The target is phosphofructokinase from Prochlorococcus.

Target sequence: MKIVHLVISGLFAIMLWWQYPVLASEEIEFKTYMNSWNENIEKASRYLKEAEAEFKRGDELQGCVKQRQAAKYGIKGTESLIKAFEISESTSDLSNIQSGLDKWKELRDFC

Starting antibody Fv, with heavy and light chains each numbered sequentially: VH: QVQLLESGGKLVKPGGSLRLSCAASGFTFSSYSMIWIRQAPGKGLEWISYIYGSNGRAIYADSLMGRFTISRDNAKNSLYLQMNSLRTEDTAVYYCAREGINSSGRTFITFAIDHWGQGTLVTVSS VL: DIVMTQSPLSLPVTPGEPASISCRSSQSFMPYFGRNLLEWYLQKPGQSPQLLIYLVSNRASGVPDRFSGSGSGTDFTLKISRVEAEDAGVYYCMQNDFFPATFGGGTKVEIK

Folding the sequences together gives this model.
Amino acid sequence: MKIVHLVISGLFAIMLWWQYPVLASEEIEFKTYMNSWNENIEKASRYLKEAEAEFKRGDELQGCVKQRQAAKYGIKGTESLIKAFEISESTSDLSNIQSGLDKWKELRDFC
Amino acid sequence: QVQLLESGGKLVKPGGSLRLSCAASGFTFSSYSMIWIRQAPGKGLEWISYIYGSNGRAIYADSLMGRFTISRDNAKNSLYLQMNSLRTEDTAVYYCAREGINSSGRTFITFAIDHWGQGTLVTVSS
Amino acid sequence: DIVMTQSPLSLPVTPGEPASISCRSSQSFMPYFGRNLLEWYLQKPGQSPQLLIYLVSNRASGVPDRFSGSGSGTDFTLKISRVEAEDAGVYYCMQNDFFPATFGGGTKVEIK
């Protein structure tokens, strides 16, 4: 099982989850987690851009509010991705996904 | 201005132990994750250890094999690296470094290393 | 661990001429954080490294515009449009997407 592409708003990456084999009995749960990942990472990307805009404008308080919002959705999405990869038994990528989760948590806690 | 100053590097025999320190100033130390990076003489850079600002959790490169411990004392604005069971291949300049969230004029959110200390030399030799 | 491979290892350059340094990763850089945390550092002779480029293509504060970064996927490039004497040193790429972060082997730029 390989991660081929990742769908991330503004980065032109697409994660094609139909490339990950799962048992028929687990297909709905897997798709539910993959859809959660895609939806939440898109929201996280929007809030990152909003945070950067607030920081550029010099509004540190609003920048940190938006940054924490981005991290909230990044954490939720990445936790969903971990569960999807556990269902598909795609365990070789879990350490890289964990690195991403750790960065979202640091972003949440920085402010 | 941000300053990072490492100390404690010296000659140590194989199997010995050594503790490196890094004094930080010019920023809110407790807010920043910190990194140890080393460079063997004539060789490239190696990321070796990382400690979160928020909760003090540590991450290590696998090459250390549990021999090193990173820690911080936020009240003293200090970062530490405890090195045990030293080997000749641990001979290097050790750099203290800061992870700079919002680097480069606070325009982008990134995790780049925006400040480095001058380094302290550790020599492991018989 | 992600392996970062730089080429060339050594790059002698005549002042005023362009320079190009390649960095290739052993895996795709499509990071789960949502940004490509690919960075370039310069270590001038006798000095600590300093940040040049972050997020593939953004210059750090105070870095001249003759430096530019580009790339995607596994292939990244640092370019210097007109090399100056002060640009001598060892250039390192680093991926910062996955723990442990990993540096390339370095490219020594020498001014002829």

All structures and binding effects described here were computed, and none were measured.

## Candidate 1: light M30L and Y32R

Light M30 only grazed the target, while light Y32 packed against target W37, L81, N96 and I97. When both mutations were introduced, predicted binding declined sharply.

Light L30 reached target W37, L81 and F85, but the pose shifted and light R32 sat near target K103. Trading an aromatic ring for a positive charge beside a lysine probably hurt.

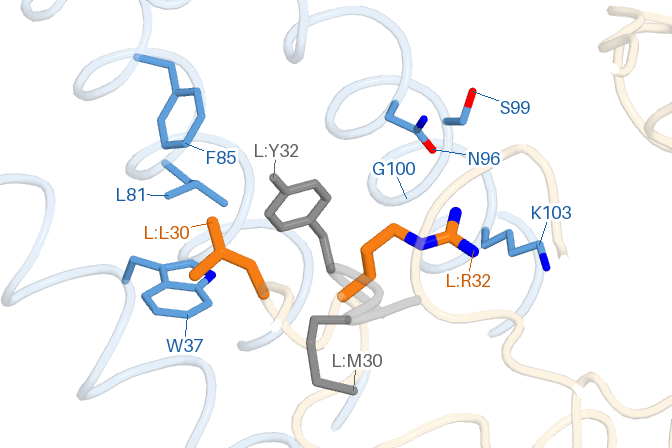
Light Y32R and M30L near target W37, L81 and K103, with old side chains gray, new ones orange and target residues blue. These views use one predicted model apiece and draw its polar contacts as dashes; a bond that most other predictions lack is treated as absent in the text.

## Candidate 2: heavy Y52D and I59K

Heavy Y52 rested on target D102 and E106, and heavy I59 brushed D102. With these mutations, engagement was predicted to be severely impaired.

The model could not place the antibody reliably, leaving no contacts to read. An aspartate facing two acidic residues was a plausible cause.

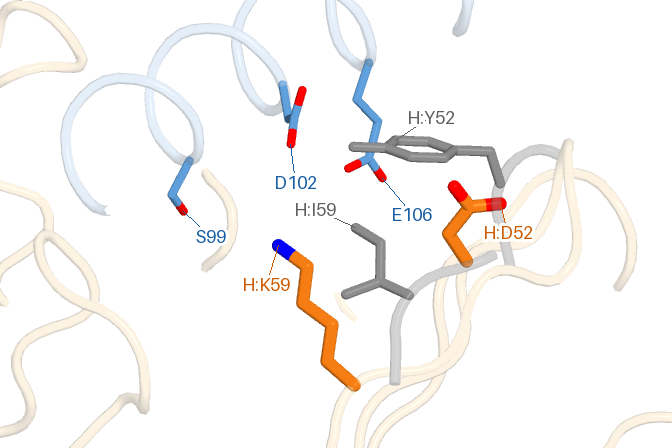
Heavy Y52D and I59K with target S99, D102 and E106.

## Candidate 3: heavy S31N and I109L, light G34S and F99S

Heavy I109 lay against target L48, E52, F55, Q67 and L107, and light F99 contacted target S99. Heavy S31 and light G34 made only glancing contact. The computed result was a loss relative to the starting design, still the current lead.

Heavy L109 moved to target E106 and F110, and light S99 made a backbone hydrogen bond to target N96. Leaving the patch around target F55 may have been costly, though no mutation was tested alone.

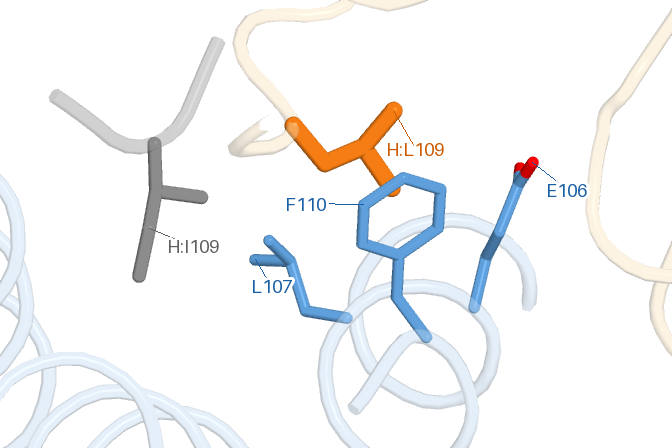
Heavy I109L near target E106, L107 and F110, with the old binder laid onto the new pose.

## Candidate 4: heavy Y52F, F108A and I109L, light Y32L

Heavy Y52 touched target D102 and E106, heavy F108 and I109 shared target E52, and light Y32 covered target W37, L81, N96 and I97. Predicted binding went up, making this the current lead.

In a shifted pose, heavy F52 packed on target S99, D102 and K103, and heavy A108 met target F55. Heavy L109 had no stable partner, while light L32 retained a backbone hydrogen bond to target W104. The gain may have come from new backbone bonds between heavy G53 and S54 and target E106.

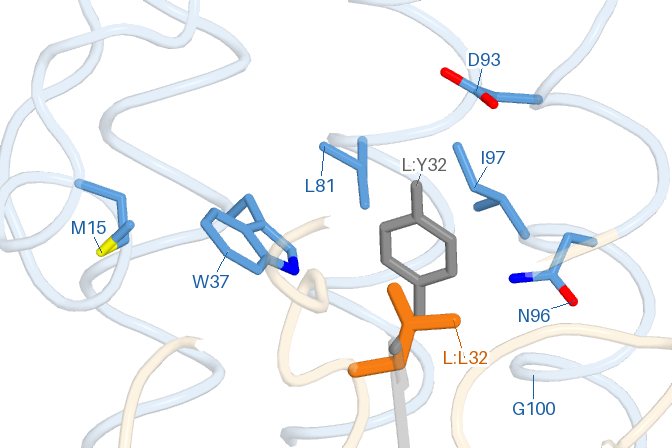
Light Y32L with target W37, L81, N96 and I97.

## Candidate 5: light F98N and F99N

Light F98 leaned on target N96. Light F99 packed against target S99 and K103 and bonded to N96 through the backbone. Modelled binding rose, and both mutations joined the current lead.

The asparagines preserved the N96 contacts, and light N99 added a hydrogen bond to target S99. Small amides likely suited this polar stretch of helix better than bulky rings.

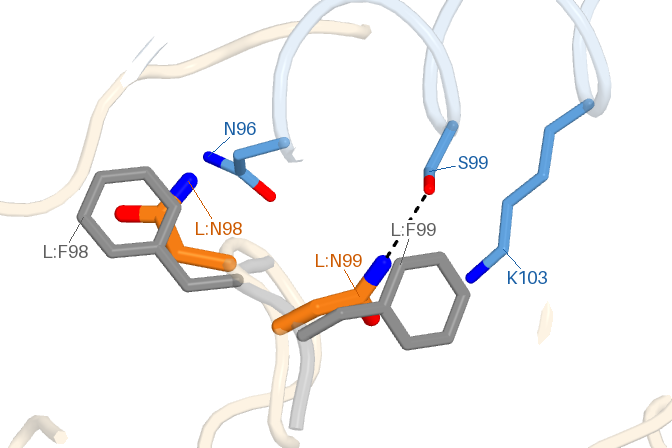
Light F99N and F98N beside target N96, S99 and K103.

## Candidate 6: heavy G53W and E99Q, light M30N and F33Y

Heavy G53 bonded to target E106, and heavy E99 formed a salt bridge with target K103. Light M30 touched target W18, F85 and I97, and light F33 touched target G100, K103 and W104. With these mutations in the current lead, predicted binding fell steeply.

Heavy W53 gained packing and light Y33 kept its predecessor's partners. However, heavy Q99 gave up the salt bridge and light N30 lost the hydrophobic packing, either of which could have outweighed the gains.

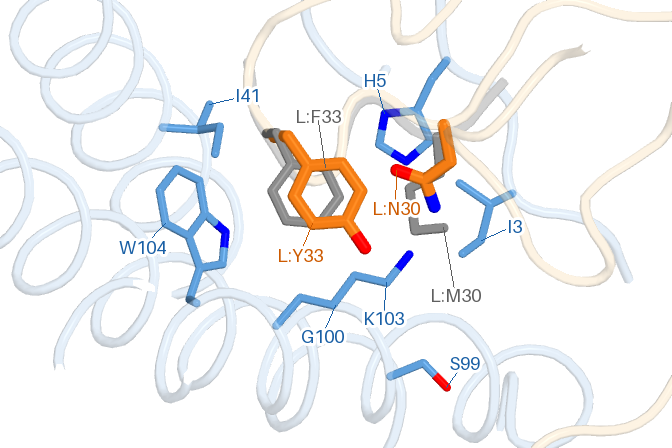
Light F33Y and M30N near target G100, K103 and W104.

## Candidate 7: heavy N55G and light N36L

Heavy N55 skimmed target D102, and light N36 had no lasting contact. Engagement was expected to be roughly preserved, so the current lead stayed.

Light L36 found target I14 and heavy R106 paired with target E60, but heavy S33 lost its hydrogen bond to target E106. These changes may have cancelled out.

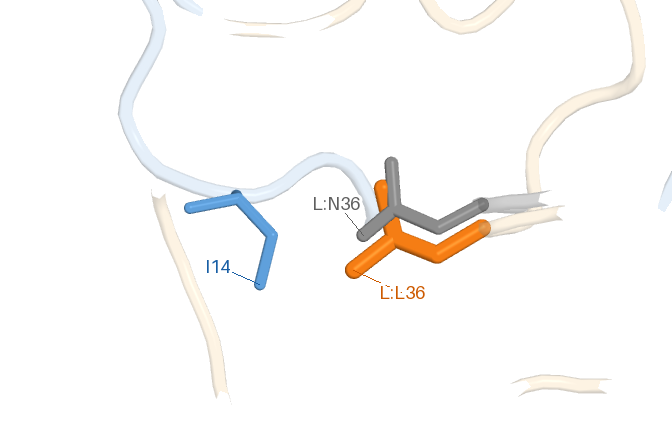
Light N36L beside target I14.

## Candidate 8: heavy F52L, light S28M and F33I

Heavy F52 spanned target S99, D102, K103 and E106, and light F33 covered target G100, K103 and W104. Light S28 had no steady partner. The computed result was near parity with the current lead, which was kept.

Heavy L52 and light I33 each held part of the old footprint, and light M28 found nothing. The pose shifted and the backbone bonds to target E106 disappeared, perhaps offset by heavy L109 packing on target E106 and F110.

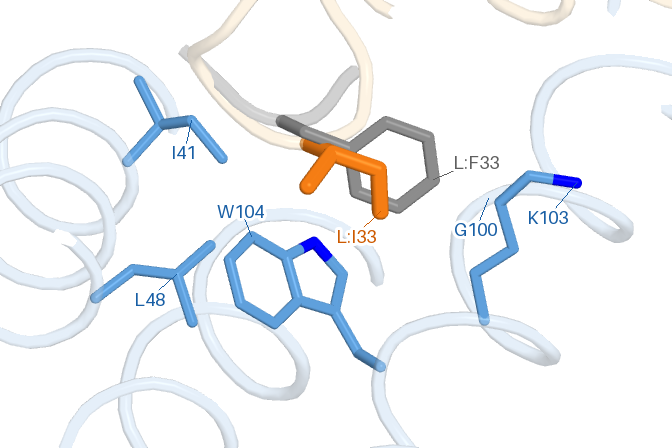
Light F33I near target G100, K103 and W104.

## Candidate 9: heavy S33R and S103M, light F33L

Heavy S33 hydrogen-bonded to target E106, heavy S103 touched target F55 and F110, and light F33 lay on target G100, K103 and W104. Predicted binding was far below the current lead.

The pose shifted, heavy M103 lost contact, and light L33 slid toward target S45 and L48. Heavy R33 formed a salt bridge with target E106 but also approached K103, where repulsion may have undone the benefit.

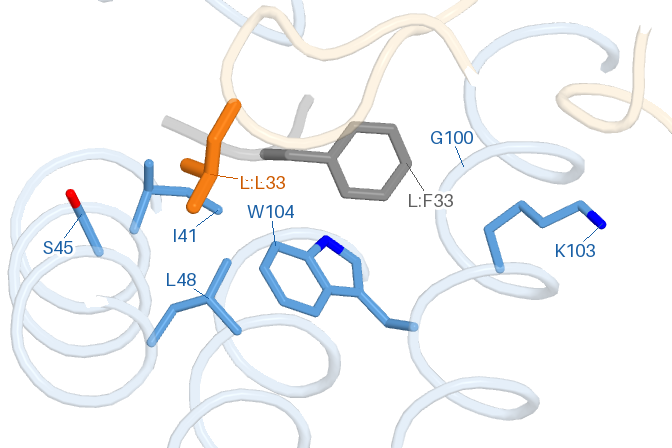
Light F33L among target S45, L48, K103 and W104.

## Candidate 10: light S28A, L32I, F33A and R35K

Light L32 packed on target N96 and I97, light F33 on target G100, K103 and W104, and light R35 on target L48, with a salt bridge to E52. Light S28 had no regular contact. Modelled binding dropped heavily.

Light I32 moved to target G100, light A33 hardly reached the surface, and light K35 lost both partners. This loop probably surrendered too much at once, and keeping a positive charge did not keep the salt bridge.

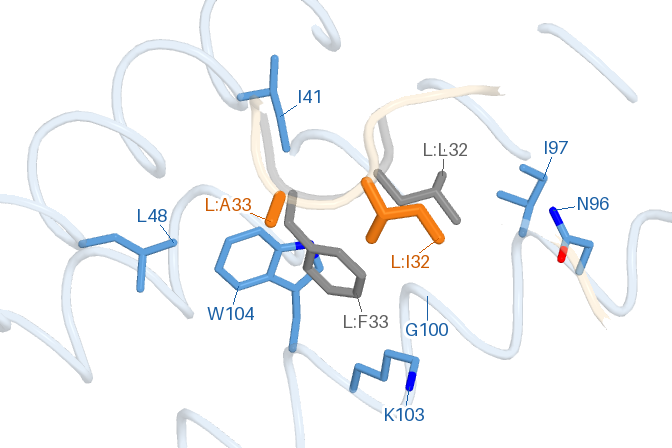
Light L32I and F33A near target N96, I97, G100 and W104.

## Candidate 11: heavy I101T, light N36L and A101Y

Heavy I101 packed against target E106, L107 and F110, while light N36 and A101 had no stable contacts. When these mutations were introduced, predicted binding improved, and all were carried into the current lead.

Neither heavy T101 nor light L36 held onto the target, but light Y101 packed on target K103. A ring against the lysine's long hydrocarbon stem may have helped. The contacts did not explain why losing the isoleucine's packing was tolerated.

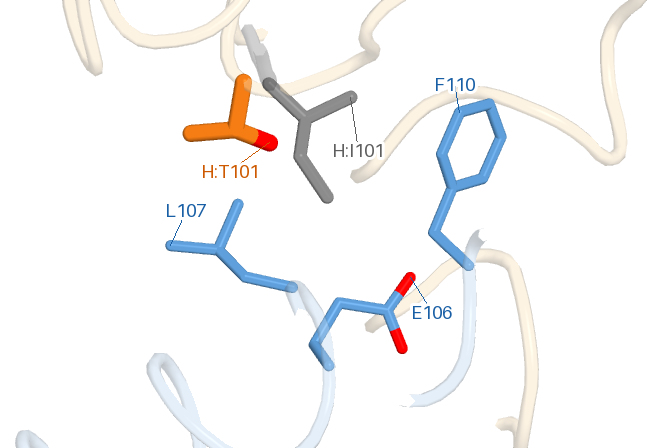
Heavy I101T near target E106, L107 and F110.

## Candidate 12: heavy N102G, light N98D and Y101L

Light N98 touched target N96 and light Y101 touched target K103, while heavy N102 had no consistent partner. With these mutations, engagement was predicted to be impaired.

Light D98 hydrogen-bonded to target N96, but light L101 no longer reached K103. That lost packing was a possible cause.

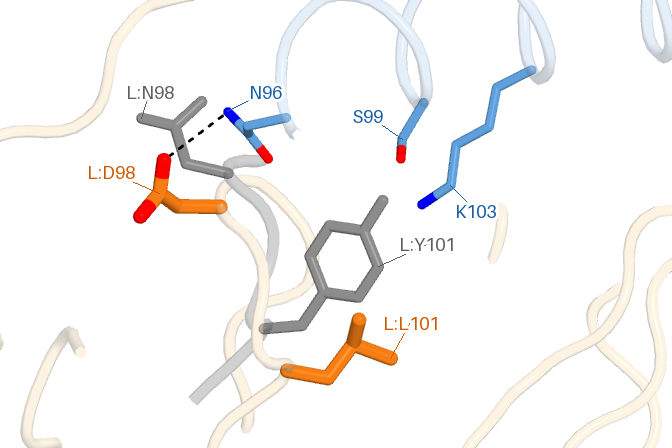
Light N98D and Y101L with target N96, S99 and K103.

## Candidate 13: light L32R and Y101E

Light L32 rested on target N96 and I97, and light Y101 on target K103. The computed result was a large loss relative to the current lead.

Light R32 hydrogen-bonded to target N96 and S99, and light E101 formed a salt bridge with K103. Charged groups must shed water to form such contacts, and that cost may have exceeded the return. Arginine at light 32 had also accompanied a large loss in candidate 1.

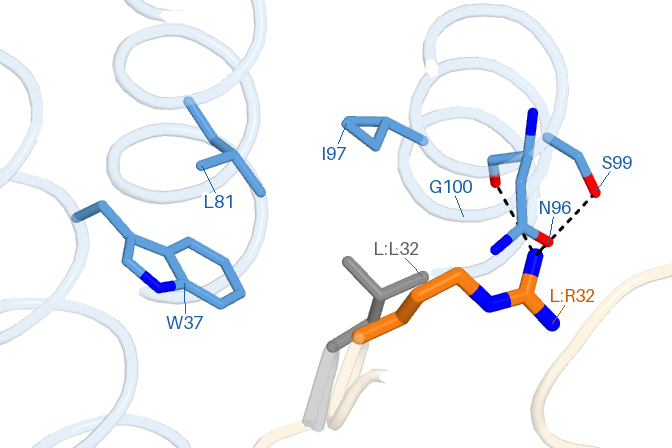
Light L32R near target N96, I97 and S99.

## Candidate 14: heavy S33N, I59F, S103D and L109P

In the current lead, heavy L109 packed against target A51, E52, F55, Q67 and L107, and heavy I59 against target S99. Heavy S33 and S103 grazed target E106 and F55, respectively. Predicted binding was far down.

Heavy N33 bonded to target E106, heavy F59 stayed on target S99, and heavy D103 made no steady contact. Heavy P109 retained only target L107, and light Y101 left target K103. Proline may have both shrunk the contact and reshaped the loop.

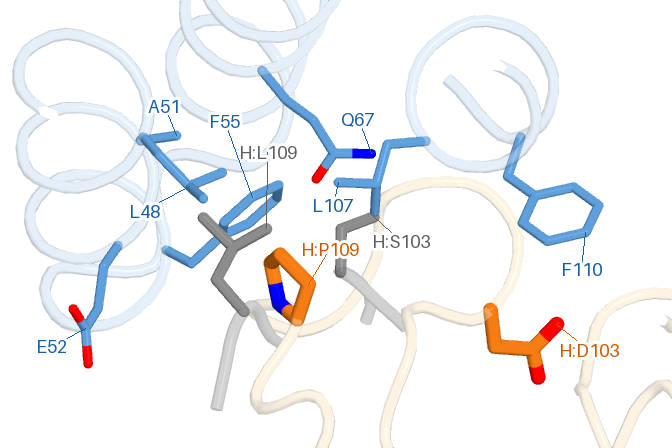
Heavy L109P and S103D near target E52, F55, L107 and F110.

## The final design

Candidate 11 was the best overall, with a confidently modelled interface and predicted binding far above the start. It carried heavy Y52F, I101T, F108A and I109L, and light Y32L, N36L, F98N, F99N and A101Y.

Final sequence: VH: QVQLLESGGKLVKPGGSLRLSCAASGFTFSSYSMIWIRQAPGKGLEWISYIFGSNGRAIYADSLMGRFTISRDNAKNSLYLQMNSLRTEDTAVYYCAREGTNSSGRTALTFAIDHWGQGTLVTVSS VL: DIVMTQSPLSLPVTPGEPASISCRSSQSFMPLFGRLLLEWYLQKPGQSPQLLIYLVSNRASGVPDRFSGSGSGTDFTLKISRVEAEDAGVYYCMQNDNNPYTFGGGTKVEIK

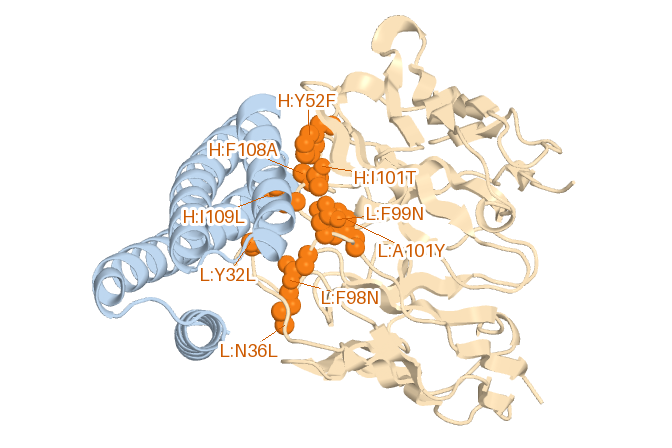
The whole final complex, with the target pale blue, the binder pale orange and side chains that differ from the start as orange spheres.

## What this target wants

The predictions favored uncharged packing around target K103, supplied by heavy Y50 and F52 and light F33 and Y101. Along the same helix, they favored asparagines at light 98 and 99 facing target N96 and S99, hydrogen bonds from heavy G53 and S54 to target E106, and a salt bridge from heavy R57 to target D102.

Elsewhere, the preferred design placed light M30 and L32 against target I97, heavy L109 across target F55 and L107, and light R35 opposite target E52.

The predictions argued against arginine at light 32 or heavy 33, acids at heavy 52 or light 101, alanine at light 33 and proline at heavy 109. Every mutation was tested alongside others, so these preferences remain inferences, but added hydrogen bonds or salt bridges did not guarantee better predicted binding.